# Fitting a minibinder to a Nostocales phosphatase-like domain

The binder covers a mostly helical surface, with hydrophobic side chains in the middle and charged ones around the rim. It belongs to the target, a beta-lactamase hydrolase-like protein phosphatase-like domain-containing protein from Nostocales.

Target: MTDFKKVSNDLSIAGQISSDELKQLSIEGFKSVLNLRSPDENGFVHDEKQEAQIVGLEYTNIPLNSQAANQKLTAEAIQAIEKLPKPILIHCAGGARAGGIALIAEAIQADLTYEQVAQKANELGINLEQPHLKQFLLEKFAARQN

Starting binder, with 85 residues and three helices: SSEAEEVERLEREADRVLFEALEEIEAQEGQGSGGATLVLVVLLLRAEKALEKPTYEERIASLEKVVREAEELLRELRARRAANQ

This is the structural model for those sequences.
Amino acid sequence: MTDFKKVSNDLSIAGQISSDELKQLSIEGFKSVLNLRSPDENGFVHDEKQEAQIVGLEYTNIPLNSQAANQKLTAEAIQAIEKLPKPILIHCAGGARAGGIALIAEAIQADLTYEQVAQKANELGINLEQPHLKQFLLEKFAARQN
Amino acid sequence: SSEAEEVERLEREADRVLFEALEEIEAQEGQGSGGATLVLVVLLLRAEKALEKPTYEERIASLEKVVREAEELLRELRARRAANQ
Repeated sequence: MTDFKKVSNDLSIAGQISSDELKQLSIEGFKSVLNLRSPDENGFVHDEKQEAQIVGLEYTNIPLNSQAANQKLTAEAIQAIEKLPKPILIHCAGGARAGGIALIAEAIQADLTYEQVAQKANELGINLEQPHLKQFLLEKFAARQN
Repeated sequence: SSEAEEVERLEREADRVLFEALEEIEAQEGQGSGGATLVLVVLLLRAEKALEKPTYEERIASLEKVVREAEELLRELRARRAANQ
């Protein structure tokens, strides 16, 4: 059974979810799924989009991985959260990428302070040591140099 | 205008402090960031969104807040490194 964590009224996070869990999310009133896994990574569920749509969930995949530093994909994930119907279930393989993205989105929307972000991450057990966030920063600053 | 010049100054100041914070995070890579990397991403994105505010007054206020929070983060990172010496 996948460990679901509620970040806010709008955002929940998890690791990889099953087709049975997609049905349960729909029953519980979720409106959409944001999948952060890359199609190339081991364990990517290729029919998840179709299964989500069958149970009435809007589905978006933004492939966010640590091997391909990608400022644009991180920004796209945040923009997807802004556009997708809520509540959203955000997931990846183990939940770490989902936790980081969800917390960033919540921090921006709710105008959270540094201390509030750190406190919320600690309370929810969200892992804040994520390579893709560091690559995001490195690319952002490299782009500004030019 | 003087307001446009102030926005540009604050934008450069935010960039400088945020980059210094990134350098500090990298200097402490083996000690874990304690969430500083995520907070730095949030601050960078807020600086970008500040420029979308409709008035110069709002842009200035938003950027000043980003600068203050970035400076606080940087001070905390530096204090943590000193304590781990």

All structures and effects here come from computing and comparing predicted complexes, not from measurement. Each design modifies the best design so far and is compared with it. Replacements are always in the binder and carry forward only where stated.

## Design 1: L44G

Q: Leu44, in binder helix 2, rests against target Lys140. How does L44G affect the bound state?

A: Its predicted stability is unaltered. Glycine hardly reaches Lys140, and contacts shift elsewhere, suggesting that leucine contributes little here on balance.

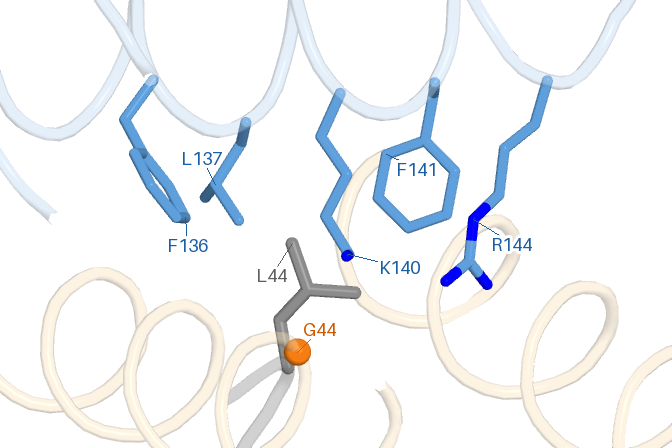
L44G near target Phe136, Lys140 and Phe141, with the old side chain gray, the new residue orange and target residues blue. These views use one predicted model apiece and draw its polar contacts as dashes; the description keeps to bonds found in a majority of the models.

## Design 2: L18Y

Q: Leu18, in binder helix 1, lies against target Phe141. Does the L18Y variant bind more tightly?

A: No; predicted binding is far weaker. The binder cannot be placed reliably, so contacts offer no explanation, though tyrosine may be too bulky or polar.

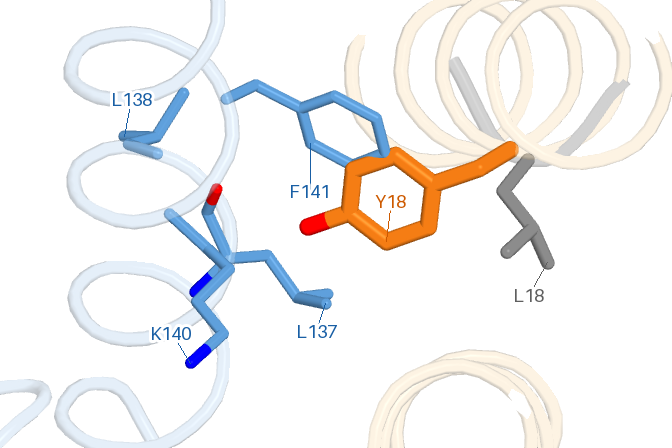
L18Y overlaid on the earlier pose, near target Leu137 and Phe141.

## Design 3: E69R

Q: Glu69, in binder helix 3, grazes target Thr113. Would ordering E69R give me a better binder?

A: No, an equivalent one is predicted. Arginine meets target Asp111 and hydrogen-bonds to the backbone of target Ile108, but the pose also changes, obscuring what those contacts contribute.

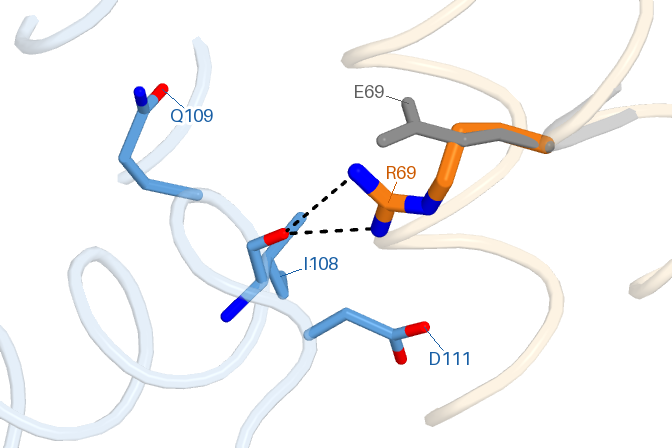
E69R near target Ile108 and Asp111, with the old binder overlaid on the new pose.

## Design 4: E29K

Q: Glu29, in a binder loop, brushes target Lys134. What does E29K do to the bound state?

A: Its computed stability holds. The new lysine finds no consistent partner, so this position probably lies too far out for charge reversal to matter.

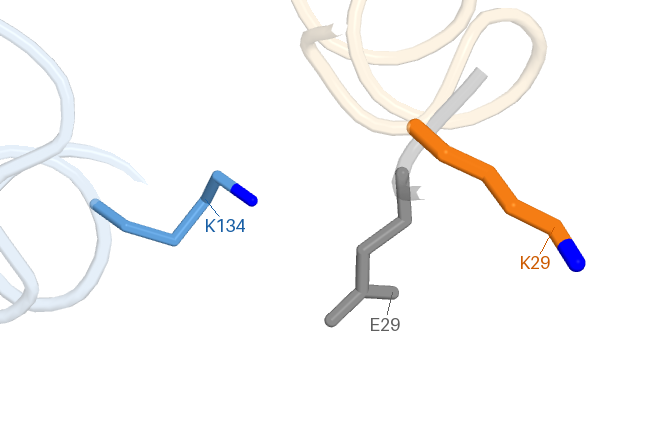
E29K with target Lys134.

## Design 5: L73E

Q: Leu73, in binder helix 3, leans on target Tyr114. Does L73E tighten binding?

A: No; modelled binding is weaker, and no dependable pose emerges. A carboxylate is probably a poor substitute for leucine against an aromatic ring.

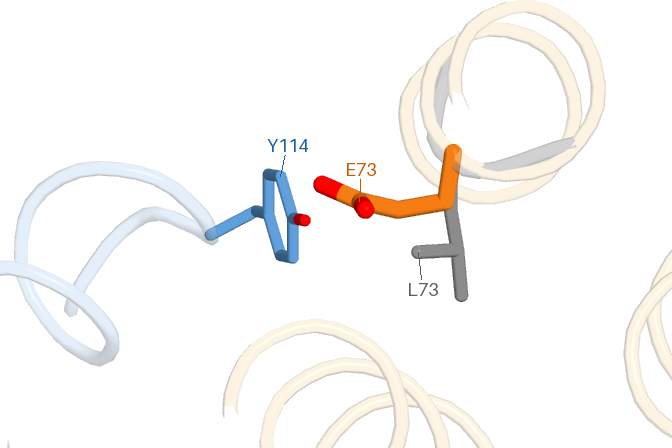
L73E overlaid on the earlier pose, beside target Tyr114.

## Design 6: S33V and E76I

Q: Binder loop residue Ser33 hydrogen-bonds to target Glu129, while Glu76 in helix 3 skims target Tyr114. Would S33V with E76I give me a better binder?

A: Yes, a far better one is predicted, and both carry forward. Val33 loses the hydrogen bonds, Ile76 settles against Tyr114, and helix 2 contacts rearrange. Covering the ring with a nonpolar side chain plausibly helps, but neither replacement is tested alone.

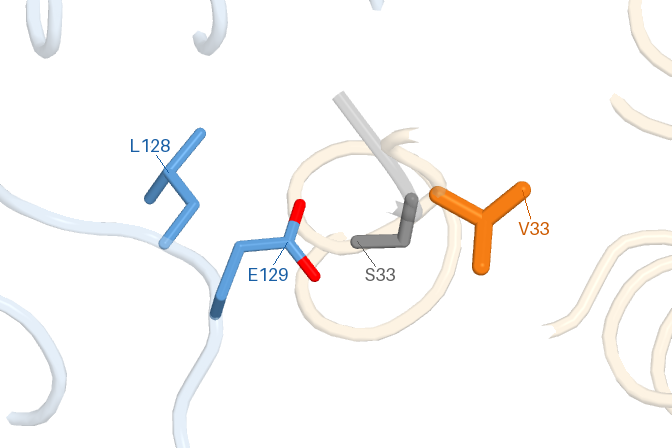
S33V beside target Leu128 and Glu129.

## Design 7: F19H

Q: Phe19, in binder helix 1, contacts target Phe141. How would you characterise the impact of F19H?

A: The modelled bound state is about as stable. Histidine keeps the contact, suggesting that a smaller, more polar ring suffices.

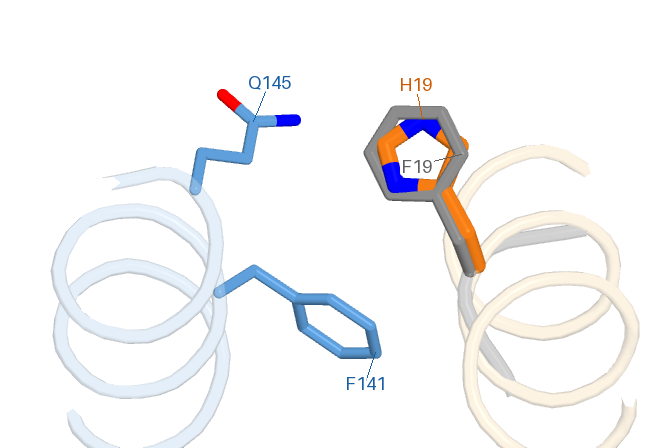
F19H near target Phe141 and Gln145.

## Design 8: E48D

Q: Glu48, in binder helix 2, forms a salt bridge with target Lys140. Does the E48D variant bind more tightly?

A: No, predicted binding is essentially unchanged. The shorter aspartate retains the bridge, so side-chain length appears unimportant.

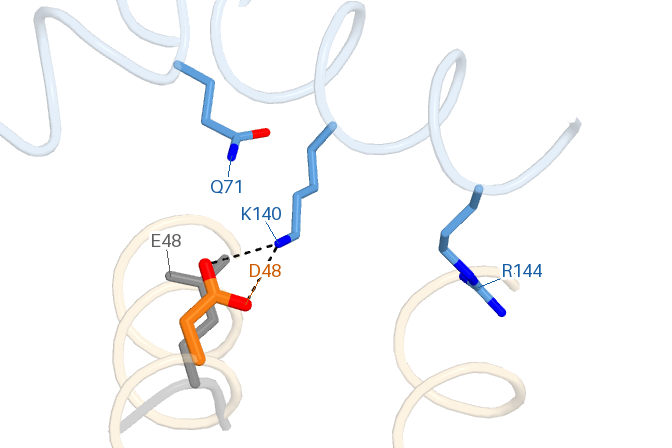
E48D near target Lys140 and Arg144.

## Design 9: I76M

Q: Binder Ile76 sits against target Tyr114. Would ordering I76M improve on what I have?

A: No, expect an equivalent binder. Methionine also covers the ring, which seems to accept either hydrophobic shape.

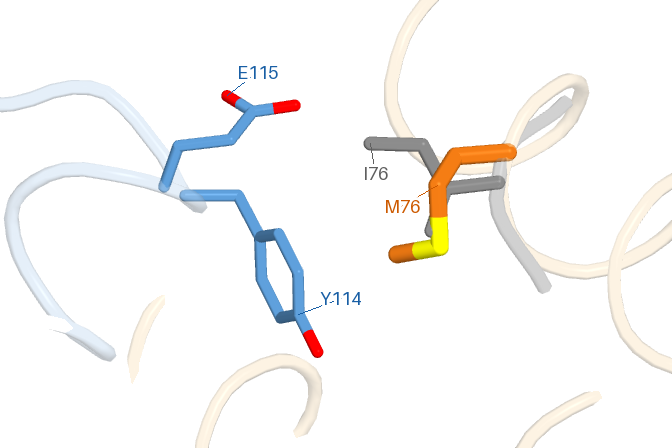
I76M beside target Tyr114 and Glu115.

## Design 10: L44V

Q: Binder Leu44 now touches target Lys140 and Phe141. How does L44V affect the bound state?

A: It is predicted to be stabilised, and L44V is kept. Valine adds target Phe136 to those contacts, although binder Thr37 leaves target Leu137. Since glycine makes no difference in an earlier design, the benefit probably comes from valine's fit rather than simply from removing bulk.

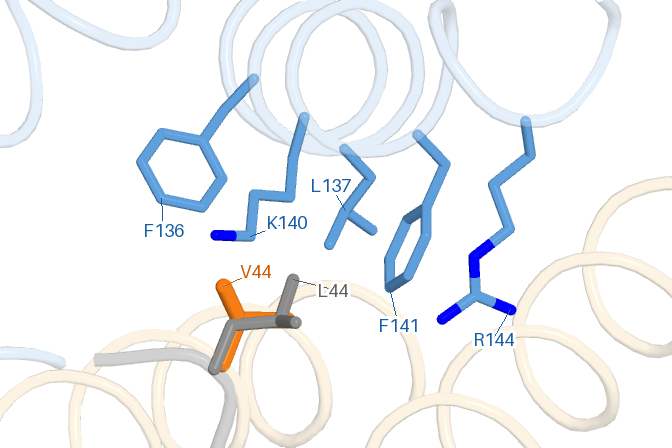
L44V among target Phe136, Lys140 and Phe141.

## Design 11: L18D

Q: Binder Leu18 still adjoins target Phe141. Does L18D strengthen binding?

A: No; computed binding is far weaker, with no trustworthy pose to interpret. Together with the tyrosine result, this suggests a need for a modest nonpolar side chain, perhaps partly to support the binder's own fold.

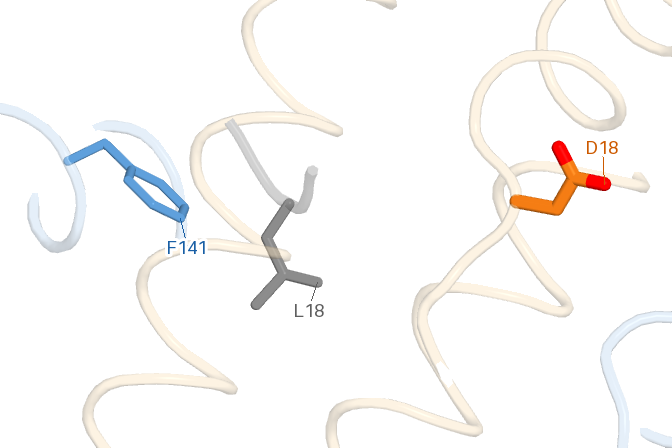
L18D overlaid on the earlier pose, beside target Phe141.

## Design 12: G35L

Q: Gly35, early in binder helix 2, scarcely reaches target Tyr114 and Leu128. Would G35L give me a better binder?

A: Yes, a better one is predicted, and G35L carries forward. Leucine nestles among target Tyr114, Val117, Ala118 and Leu128, probably filling a hydrophobic hollow that glycine leaves empty.

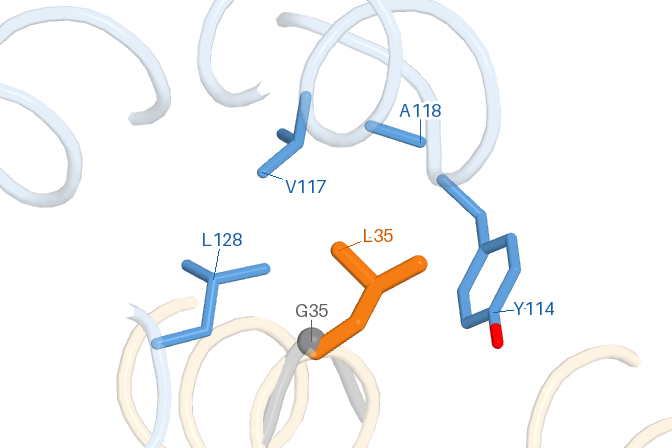
G35L among target Tyr114, Val117, Ala118 and Leu128.

## Design 13: L18V and E26G

Q: In binder helix 1, Leu18 now only grazes target Phe141, and Glu26 lies along target Lys134. What do L18V and E26G do to the bound state?

A: Its predicted stability is unaltered. Val18 engages Phe141 as binder Leu22 and Val44 lose it, and Gly26 largely releases Lys134. Valine fits the apparent nonpolar preference at position 18, though the replacements could offset each other.

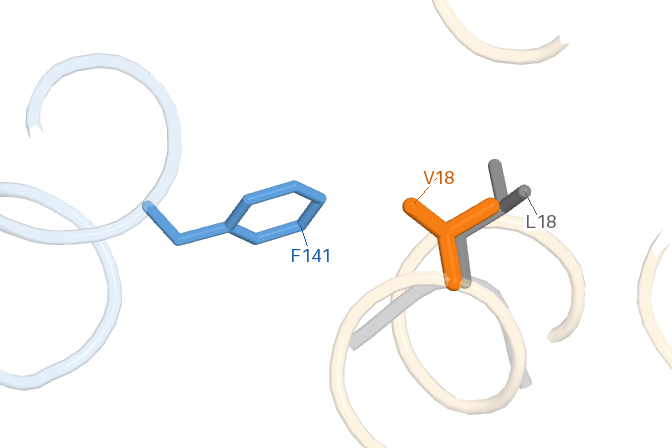
L18V beside target Phe141.

## Design 14: V41I

Q: Val41, midway along binder helix 2, contacts target Ile104, Leu133, Phe136 and Leu137. Does V41I tighten binding?

A: No, modelled binding stays about level. Isoleucine has the same partners, suggesting that valine already fills this pocket adequately.

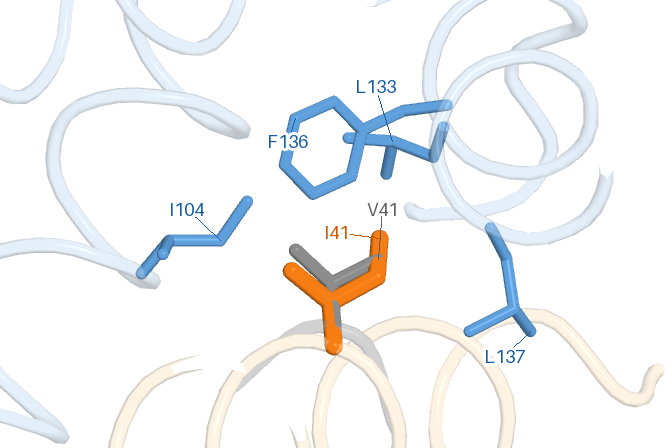
V41I among target Ile104, Leu133, Phe136 and Leu137.

## Design 15: L38I

Q: Leu38, in binder helix 2, meets target Leu103, Ile104 and Leu133. Would ordering L38I get me a better binder?

A: No, the prediction is an equivalent one. Isoleucine keeps Leu103 but exchanges the others for target Leu128, apparently an even hydrophobic trade.

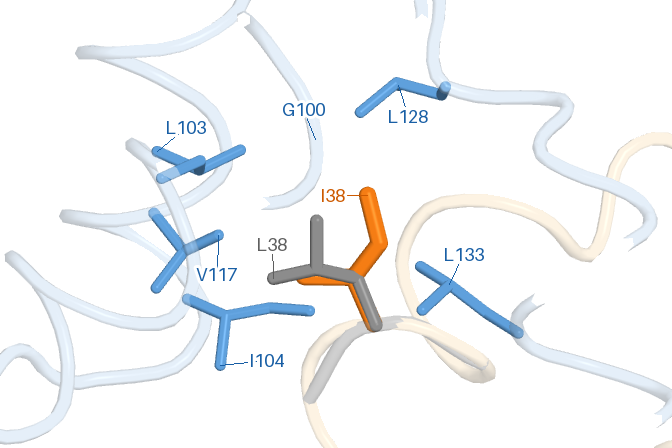
L38I among target Leu103, Ile104, Leu128 and Leu133.

## Design 16: D15H and V33P

Q: Asp15, in binder helix 1, makes a salt bridge and backbone hydrogen bond with target Arg144; binder Val33 brushes target Glu129. How do D15H and V33P affect the bound state?

A: Its computed stability is much the same. His15 loses both polar links but lies against target Phe141 and Arg144, perhaps compensating. Pro33 stays at the fringe of Glu129.

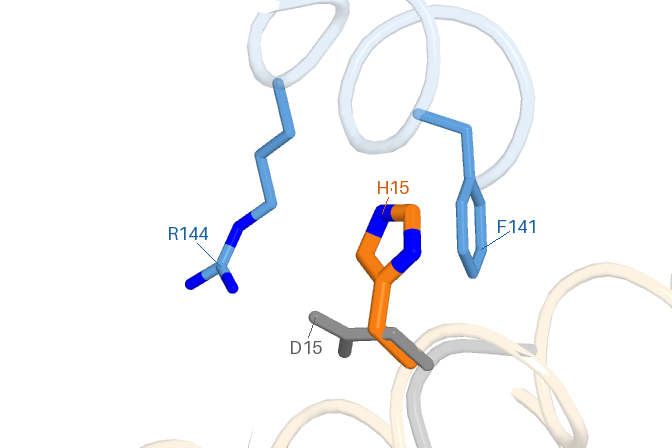
D15H near target Phe141 and Arg144.

## Design 17: R46K

Q: Arg46, in binder helix 2, forms a salt bridge with target Asp111 and hydrogen-bonds to the backbone of target Ala107. Does the R46K variant bind more tightly?

A: Yes, tighter binding is predicted, and R46K is kept. Lysine preserves the bridge, drops the hydrogen bond and touches target Ile108. Its slimmer chain may better suit this boundary between hydrophobic and charged surface.

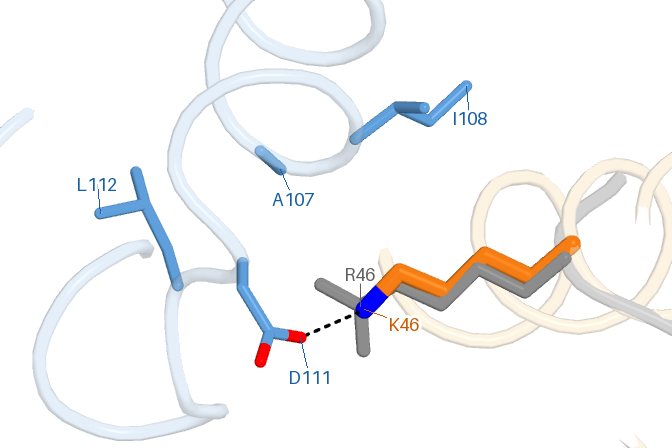
R46K near target Ala107, Ile108 and Asp111.

## Design 18: T37I and L38I

Q: In binder helix 2, Thr37 touches target Leu133 and Lys134, while Leu38 meets target Leu103, Ile104 and Leu133. Would T37I with L38I improve my binder?

A: No, an equivalent binder is expected. Ile37 keeps threonine's partners, and Ile38 again contacts target Leu103 and Leu128. Binder Leu35 loses Leu128, and binder Gly34 its hydrogen bond to target Glu129, possibly cancelling any hydrophobic gain.

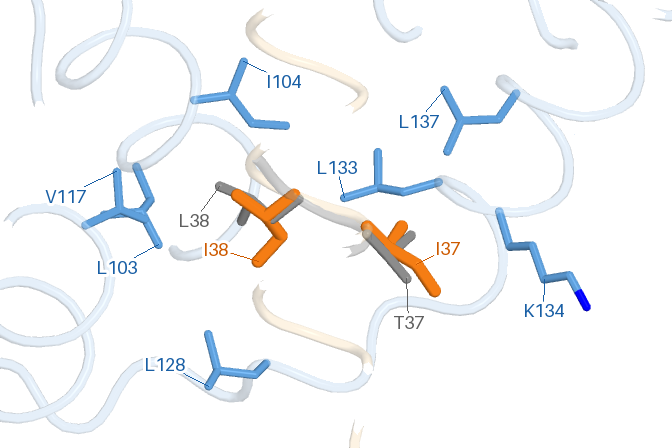
T37I and L38I near target Leu103, Leu128, Leu133 and Lys134.

## Design 19: L22V

Q: Leu22, in binder helix 1, spans target Leu137 and Phe141. What is the impact of L22V on the bound state?

A: Its predicted stability is unchanged. Valine retains only Phe141, so reaching Leu137 from here seems dispensable.

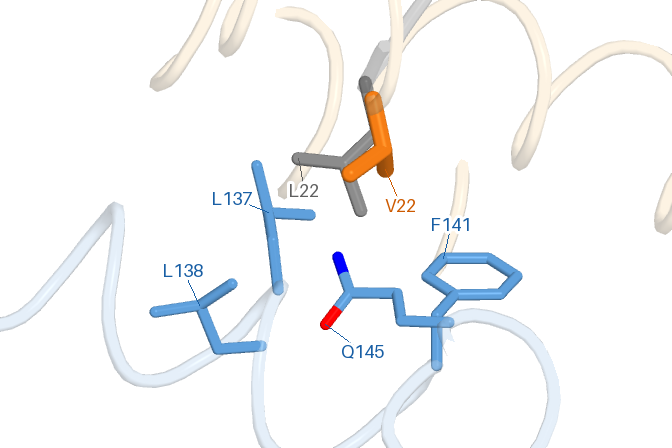
L22V near target Leu137 and Phe141.

## What this target wants

The overall best is design 17, which combines S33V, G35L, L44V, R46K and E76I and is predicted to bind far better than the start.

Final binder: SSEAEEVERLEREADRVLFEALEEIEAQEGQGVGLATLVLVVLVLKAEKALEKPTYEERIASLEKVVREAEELLRILRARRAANQ

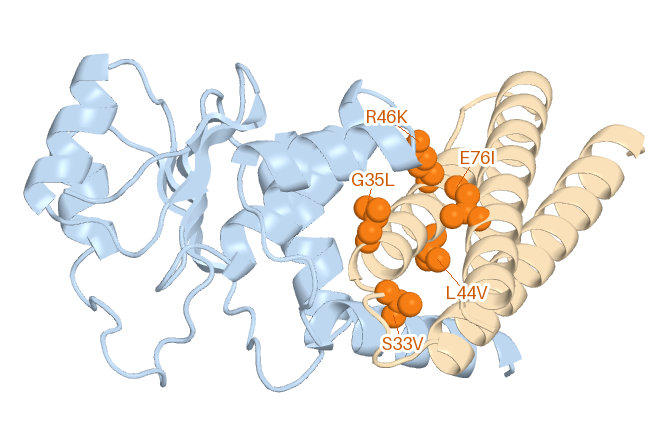
The final complex, with the target pale blue, the binder pale orange and side chains that differ from the start as orange spheres.

The predictions favor a hydrophobic face on binder helix 2. Leu38, Val41, Val42 and Leu45 cover the patch around target Ile104 and Phe136, with leucine preferred at binder position 35 and compact valine at 44. At the rim, binder Lys46 pairs with target Asp111, and either acidic residue at 48 pairs with target Lys140.

On the flanks, they favor nonpolar side chains at binder positions 73 and 76 against target Tyr114, and a modest aliphatic one at 18 beside target Phe141. They argue against tyrosine or aspartate at 18 and glutamate at 73, and show no benefit from reversing the charge at 29 or 69.